Engineer: Which surface of the target does this minibinder cover?

Analyst: A patch of helices, strands and loops on the molybdopterin synthase catalytic subunit from Verrucomicrobiota, with exposed hydrophobic side chains among charged ones. The structures and binding effects here may be plausible, but all are computed, not measured.

Engineer: Here is the target: MANPVCEVLVTDAQLNAPENRVDPAAGARIDFHGIVRGSEDGREIEGIDYEAHWKMAEHQLREIAEQAIIQFELRSVIIHHRIGFVAVGEPSLFMRVISAHRQAAFQASRWIVDELKKKVPIWKRPRFKIRNDMPGSAPPATALAPTTVNELG

And the starting binder: QDIEELVRKYFSDDKAKKILKILKRYEKQIKDYAKKSDVSKEEFLEEMEDFEQFLFRHLKFEIGDKYDDKIKEVVKQFIERMKKAGEEIFKKR

Backbone model:
Amino acid sequence: MANPVCEVLVTDAQLNAPENRVDPAAGARIDFHGIVRGSEDGREIEGIDYEAHWKMAEHQLREIAEQAIIQFELRSVIIHHRIGFVAVGEPSLFMRVISAHRQAAFQASRWIVDELKKKVPIWKRPRFKIRNDMPGSAPPATALAPTTVNELG
Amino acid sequence: QDIEELVRKYFSDDKAKKILKILKRYEKQIKDYAKKSDVSKEEFLEEMEDFEQFLFRHLKFEIGDKYDDKIKEVVKQFIERMKKAGEEIFKKR
Repeated sequence: MANPVCEVLVTDAQLNAPENRVDPAAGARIDFHGIVRGSEDGREIEGIDYEAHWKMAEHQLREIAEQAIIQFELRSVIIHHRIGFVAVGEPSLFMRVISAHRQAAFQASRWIVDELKKKVPIWKRPRFKIRNDMPGSAPPATALAPTTVNELG
Repeated sequence: QDIEELVRKYFSDDKAKKILKILKRYEKQIKDYAKKSDVSKEEFLEEMEDFEQFLFRHLKFEIGDKYDDKIKEVVKQFIERMKKAGEEIFKKR
């Protein structure tokens, strides 16, 4: 068996699904997009600021990807995570898994997302929309939004 | 240990639980990084300085603005402990 493809990326650039290479032995591909939703705890948001310790995040992504390859006999794993501000509707996570058969691809996809939530030093800060009150009004009082860190995907 | 006592001294049960969960997760991640990456001891110690600021921002977001001094103290003690743990790991490598 040729060496599995393992590609991880932490980036502040917009995510795009990479072109897929034909693999005659691959019977399953799952592309997962973690998309920023328009609300957090019932409040509208403009997007999410993702913060990371970049070197540790990249290390943990690679560990997860390499472990997934071994555990699920994957032929390819791609994990890209965007850092910085990600607007509603834009992806913060792209993941591709490729395997010979579908069961491994589904199992790996779930396992990888669960491991990302546990092990990767990335956390998120929602940007809540500001109500349009009065022209020229002072900025709203600084209060920390009551929120928990949302999980990926 | 000493950090758990400090956190429980400064914060309500709900806040303390959040802080300790976050610290426990990062401790595991930091030790794994020191053990398994190709980072040098010198690079690791420098990266812990960056991690200090990253952790402060995370805890401040979770706990609130009124606790900066307490959060700073917790973060400083945590990072100091992680630097010592990393040095022990590097002695074994």

How do they meet?

Analyst: The binder's second helix lies against the target's Met56, His59, Gln60 and Lys118 to Pro121. Its third helix covers the target's Glu51 to Met56, Trp123 and Arg125.

Engineer: What happens with Q29F, E47N, H58N and E62Q?

Analyst: That mutant comes out far behind the start in the prediction. On the binder's second helix, Phe29 gains packing on the target's Met56 and Gln60 but cannot keep glutamine's hydrogen bond to the Lys119 backbone. On the third, neutral Asn47 loses the salt bridge to Lys55, and Asn58 keeps Trp123 but loses Val149. Any of these could contribute.

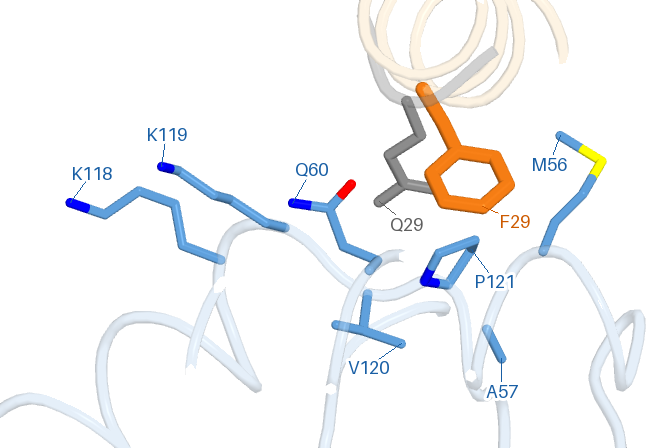
Q29F near the target's Met56, Gln60 and Pro121, with the old side chain gray, the new one orange and target residues blue. Throughout, dashed lines are the polar contacts of just the one model drawn; the discussion ignores those that don't recur across predictions.

Engineer: And K18H, R25W, F51Y and R57F?

Analyst: Far behind in the prediction, with no reliable placement on the target. The replacements remove binder Arg57's salt bridge to the target's Glu51 and add a hydroxyl to Phe51, which rests on His53 and Met56. Both are possible costs, but there are no new contacts to judge by.

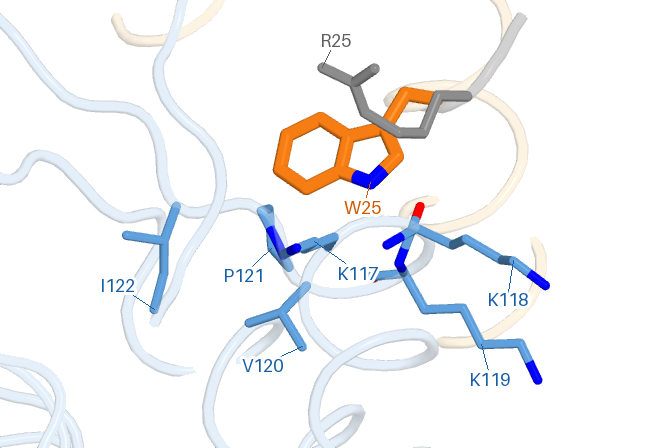
R25W laid onto the earlier pose, near the target's Lys118, Lys119 and Pro121.

Engineer: How about R25L, S37T, K60R and E62D?

Analyst: The prediction has this mutant coming out behind. The binder's shorter Leu25 only grazes the target's Lys118, where arginine packs. Thr37, in a loop, keeps the His59 contact, and Asp62 gains a hydrogen bond to Thr148. Lost packing may matter, though the cause is unclear.

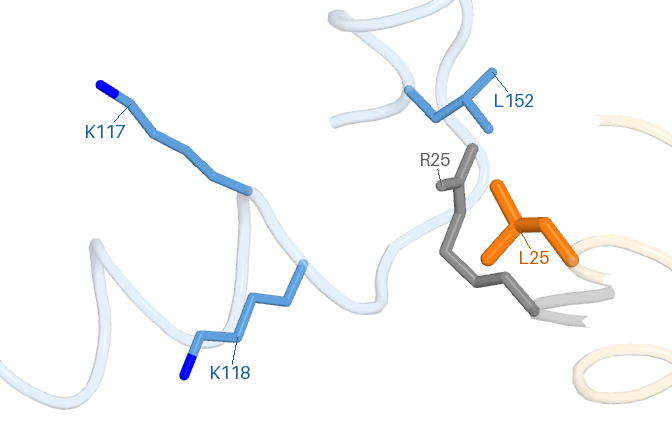
R25L beside the target's Lys117 and Lys118.

Engineer: What about I30Y, D32H, H58W and G64F?

Analyst: It comes out far behind, and the prediction finds no dependable pose. Every replacement adds bulk, including at binder Ile30, which sits against the target's Met56, and Asp32, which hydrogen-bonds to His59 and Gln60. Crowding is a reasonable guess.

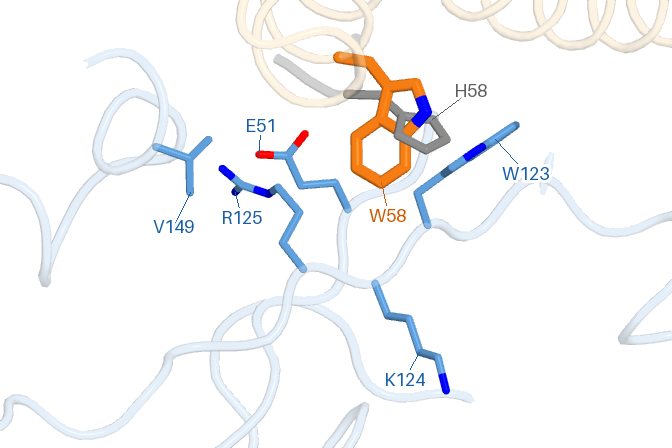
H58W near the target's Trp123, Arg125 and Val149.

Engineer: Next are Q29D, F54Y, H58L and F61I.

Analyst: They come out behind in the prediction. The binder shifts, and its Asp29 trades the target's Lys119 and Pro121 for hydrogen bonds to His59 and Gln60. On the third helix, Tyr54 hydrogen-bonds to Glu51 but leaves Pro121 and Trp123, while Ile61 keeps only Arg125. The new polar contacts apparently fail to repay the lost hydrophobic ones.

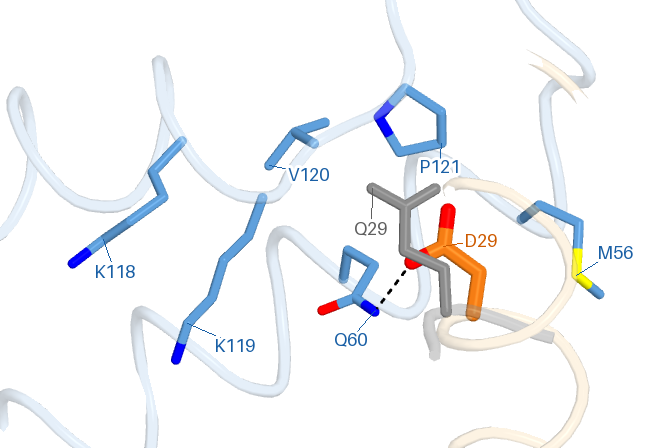
Q29D near the target's Gln60, Lys119 and Pro121.

Engineer: Where do H58L, K60Y, F61D and E62V land?

Analyst: Far behind in the prediction. The binder's Asp61 forms a salt bridge with the target's Arg125, but sits near the like charge of Glu51 and gives up the ring's packing on Trp123. Binder Asp32 also loses its hydrogen bonds. A charge suited to one neighbour may clash with the next.

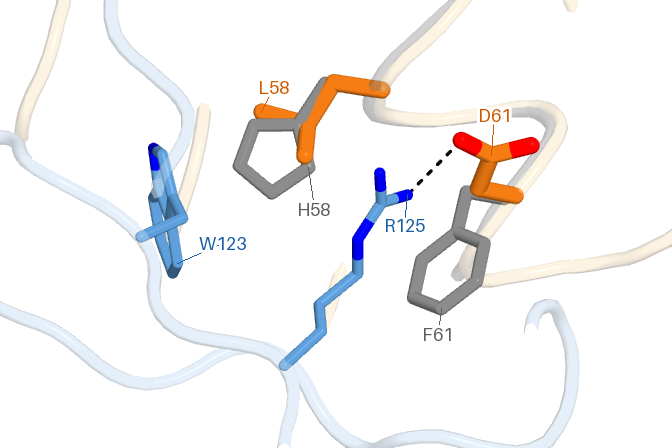
F61D and H58L by the target's Trp123 and Arg125, with the old binder laid onto the new pose.

Engineer: And D50E alone?

Analyst: It comes out about level in the prediction, so the start remains the best design so far. Either acid at this spot on the binder's third helix just brushes the target's His53.

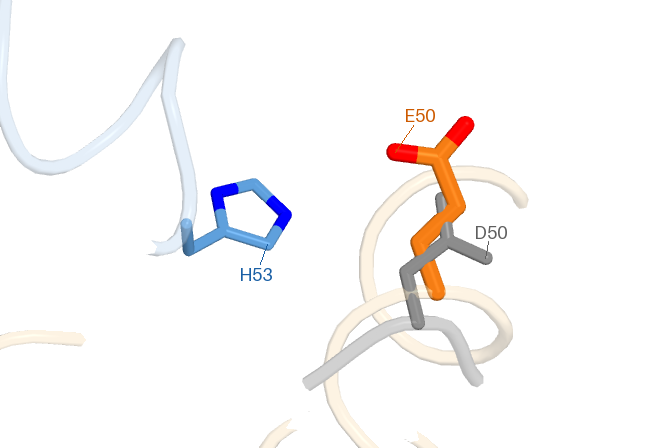
D50E beside the target's His53.

Engineer: What do Y26F, Q29M, D32I and E47V do?

Analyst: In the prediction, this mutant comes out far behind. The binder's Phe26 moves from the target's Pro121 to Trp123, and Met29 packs broadly. However, Ile32 loses the hydrogen bonds to His59 and Gln60, and Val47 the salt bridge to Lys55. Extra hydrophobic surface seems a poor substitute for those polar partners.

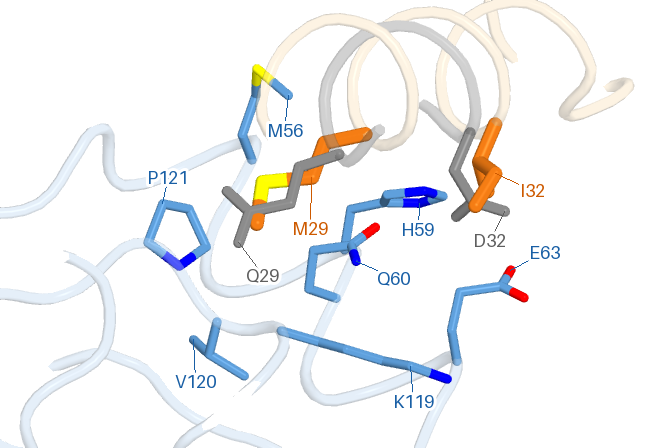
Q29M and D32I near the target's His59, Gln60, Glu63 and Pro121.

Engineer: Then Q29N, Y33Q, E62K and D65Q?

Analyst: These come out far behind in the prediction. The ring of binder Tyr33 spans the target's Lys55, Met56 and His59, whereas glutamine reaches only His59. Asn29 leaves Lys119 and Pro121 for Met56, and Asp32 loses its hydrogen bonds. The second helix probably sits less snugly.

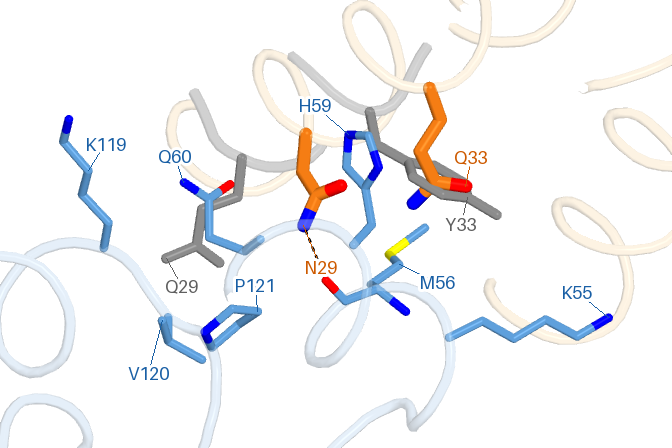
Q29N and Y33Q near the target's Lys55, Met56, His59 and Pro121.

Engineer: What about just S37D?

Analyst: That replacement comes out behind in the prediction. The binder's loop residue Ser37 rests on the target's His59, but aspartate finds no lasting partner. The pose shifts, binder Lys36 and Asp38 take up His59, and Asp32 loses its hydrogen bonds to His59 and Gln60. A charge here seems to unsettle its neighbours.

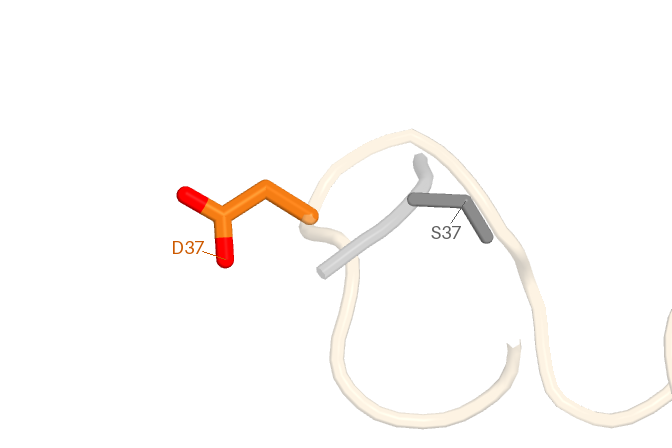
S37D with the old binder laid onto the new pose, and no target residue close enough to draw.

Engineer: How do Q29I, E47D, H58K and D65E fare?

Analyst: The prediction has them roughly even with the best design so far. Binder Ile29 keeps the packing on the target's Lys119 and Pro121 without glutamine's hydrogen bond, which suggests that bond is dispensable. Asp47 preserves the His53 and Lys55 contacts, and Lys58 holds Trp123 but not Val149.

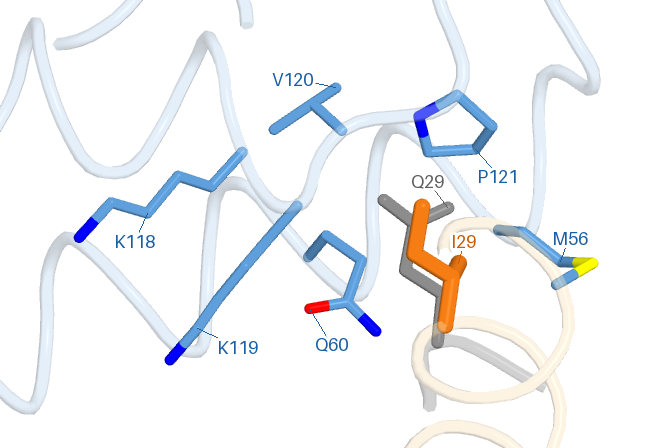
Q29I near the target's Lys119 and Pro121.

Engineer: And H58K by itself?

Analyst: It comes out behind in the prediction. The binder's Lys58 again keeps the target's Trp123 and loses Val149, and a flexible chain may fit less well than histidine's flat ring. The previous mutant's other replacements presumably offset this cost.

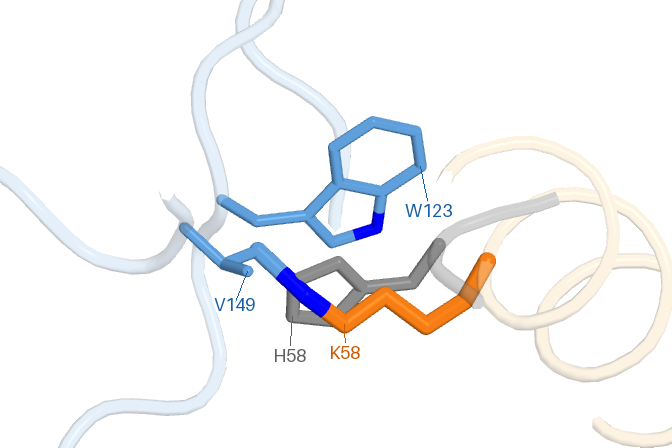
H58K beside the target's Trp123 and Val149.

Engineer: What of E47Y, H58R, F61L and G64L?

Analyst: This mutant comes out far behind in the prediction, without a trustworthy pose. The binder loses the acid that pairs with the target's Lys55, the ring at position 61 that covers Trp123 and Arg125, and a flexible loop glycine. Their effects cannot be separated.

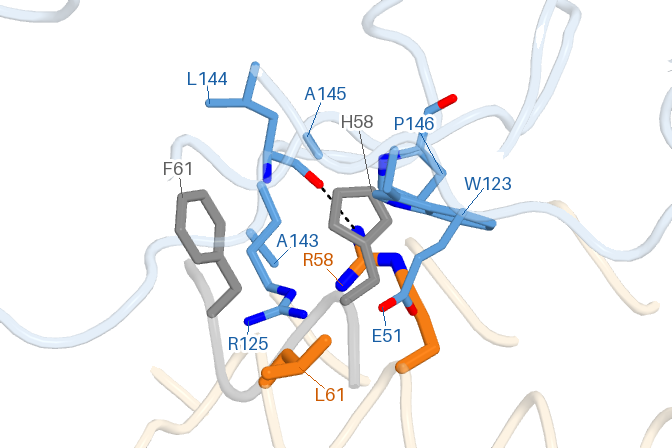
F61L and H58R near the target's Glu51, Trp123 and Arg125.

Engineer: Now D14R, Q29V, H58R and F61Y?

Analyst: Together they come out ahead in the prediction and become the best design so far. Binder Val29 packs on the target's Met56 and Pro121, a hydrophobic pair suited to a compact nonpolar side chain. Arg58 lies on Trp123, where its flat, charged end could favor the ring, and Tyr61 retains Trp123 and Arg125. Arg14 makes no steady contact, while the unchanged Arg25 gains a hydrogen bond to the Val120 backbone. No single replacement can take the credit.

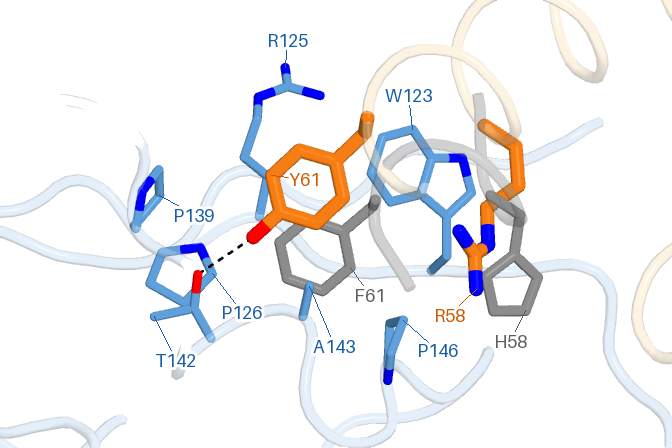
F61Y and H58R near the target's Trp123, Arg125 and Thr142.

Engineer: On that new base, what do K36N, E47D, Y61I and R93K do?

Analyst: They come out far behind in the prediction. Asn36, on the binder's second helix, loses lysine's salt bridge to the target's Glu63, and Ile61 keeps Arg125 but loses Trp123. Asp47 pairs with Lys55 but leaves His53. Since E47D also appears in a mutant that holds level, the first two look likelier causes.

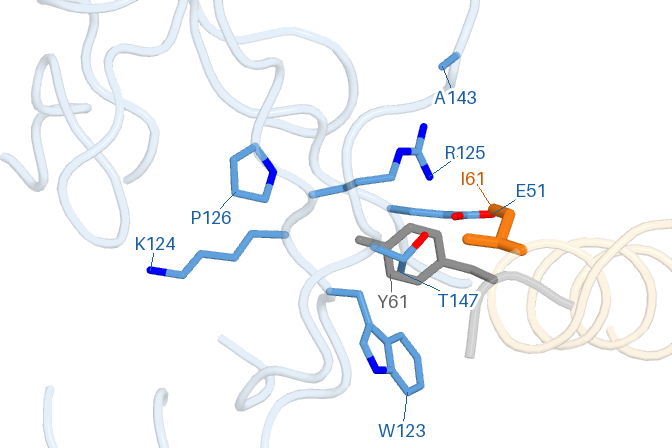
Y61I near the target's Trp123 and Arg125.

Engineer: And Y26F, D32F, F51L and Y61M?

Analyst: Against the best design so far, this mutant comes out far behind in the prediction. The pose shifts, and binder Met61 leaves the target's Trp123 and Arg125, merely skimming Glu51. Phe32 packs on His59 and Glu63 without aspartate's hydrogen bonds. Phe26 gains packing and Leu51 keeps its partners, so the losses at 32 and 61 are the more apparent suspects.

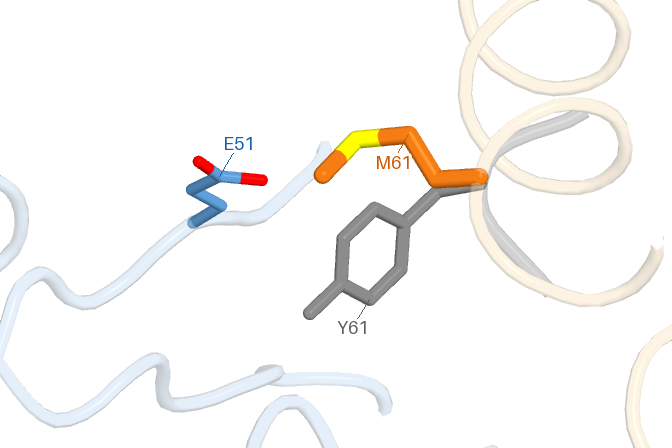
Y61M near the target's Glu51, with the old binder laid onto the new pose.

Engineer: How about R25F, D32S, E47D and D50E?

Analyst: This mutant comes out ahead in the prediction and is now the best design so far. Binder Phe25 trades arginine's hydrogen bonds to the target backbone for packing on Lys119 and Pro121. Ser32 still hydrogen-bonds to His59 and removes a negative charge near Glu63, plausibly easing repulsion. Asp47 forms a salt bridge to Lys55, and Glu50 now hydrogen-bonds to His53. D50E alone is neutral in the starting design, so any benefit may depend on its surroundings.

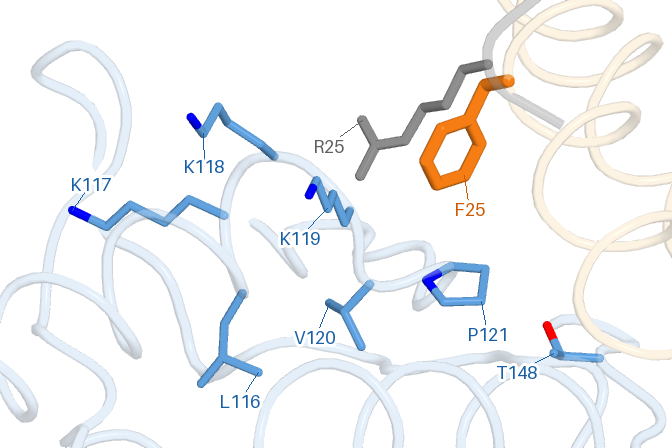
R25F near the target's Lys119, Pro121 and Thr148.

Engineer: What does F54V do on top of that?

Analyst: It comes out ahead in the prediction and is carried forward. On the binder's third helix, Phe54 touches the target's Glu51, Ala52 and Trp123, while valine touches only Ala52. Yet binder Arg57 now packs on Glu51, and the Asp47 backbone gains a hydrogen bond to His53. The smaller side chain may let the helix settle better.

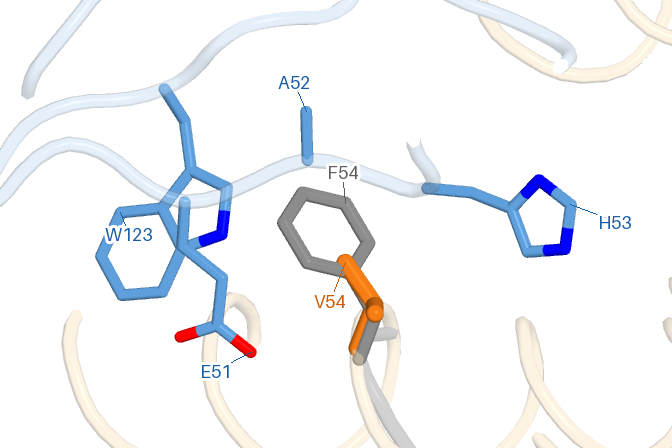
F54V near the target's Glu51, Ala52, His53 and Trp123, with the old binder laid onto the new pose.

Engineer: Which design is best overall?

Analyst: That last mutant, which comes out far ahead of the start in the prediction, with a confidently modelled interface. It carries D14R, R25F, Q29V, D32S, E47D, D50E, F54V, H58R and F61Y.

Its sequence is: QDIEELVRKYFSDRKAKKILKILKFYEKVIKSYAKKSDVSKEEFLEDMEEFEQVLFRRLKYEIGDKYDDKIKEVVKQFIERMKKAGEEIFKKR

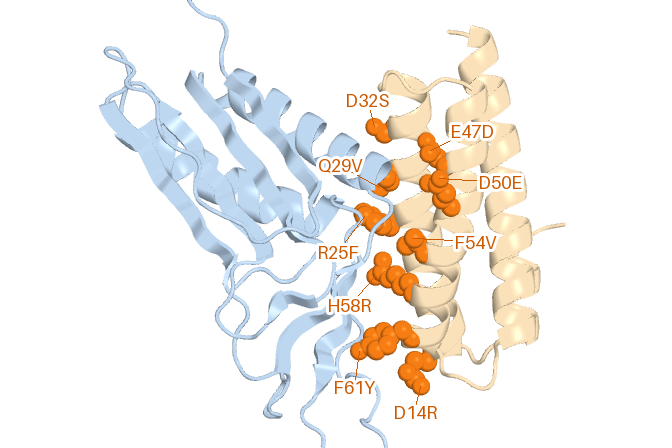
The whole final complex, with the target pale blue, the binder pale orange and side chains that differ from the start as orange spheres.

Engineer: So what does this target want from a binder?

Analyst: The predictions favor a hydrophobic centre, with binder Phe25, Tyr26, Val29, Ile30, Tyr33 and Phe51 covering the target's Met56 and Pro121. They favor compact valine at 54 against Ala52, and Arg58 with an aromatic ring at 61 over Trp123, the ring also reaching Arg125.

Around that centre, they favor matched polar partners: an acid at binder position 47 for the target's Lys55, Glu50 for His53, Arg57 for Glu51, Lys36 for Glu63, and a small hydrogen-bonding residue at 32 for His59.

They disfavor aspartate at 37 and, by itself, lysine at 58. Mutants that lose the ring at 33 or 61, remove the acid at 47 or put a bulky residue at 32 also fall behind, though those lessons are less certain because the replacements come in groups.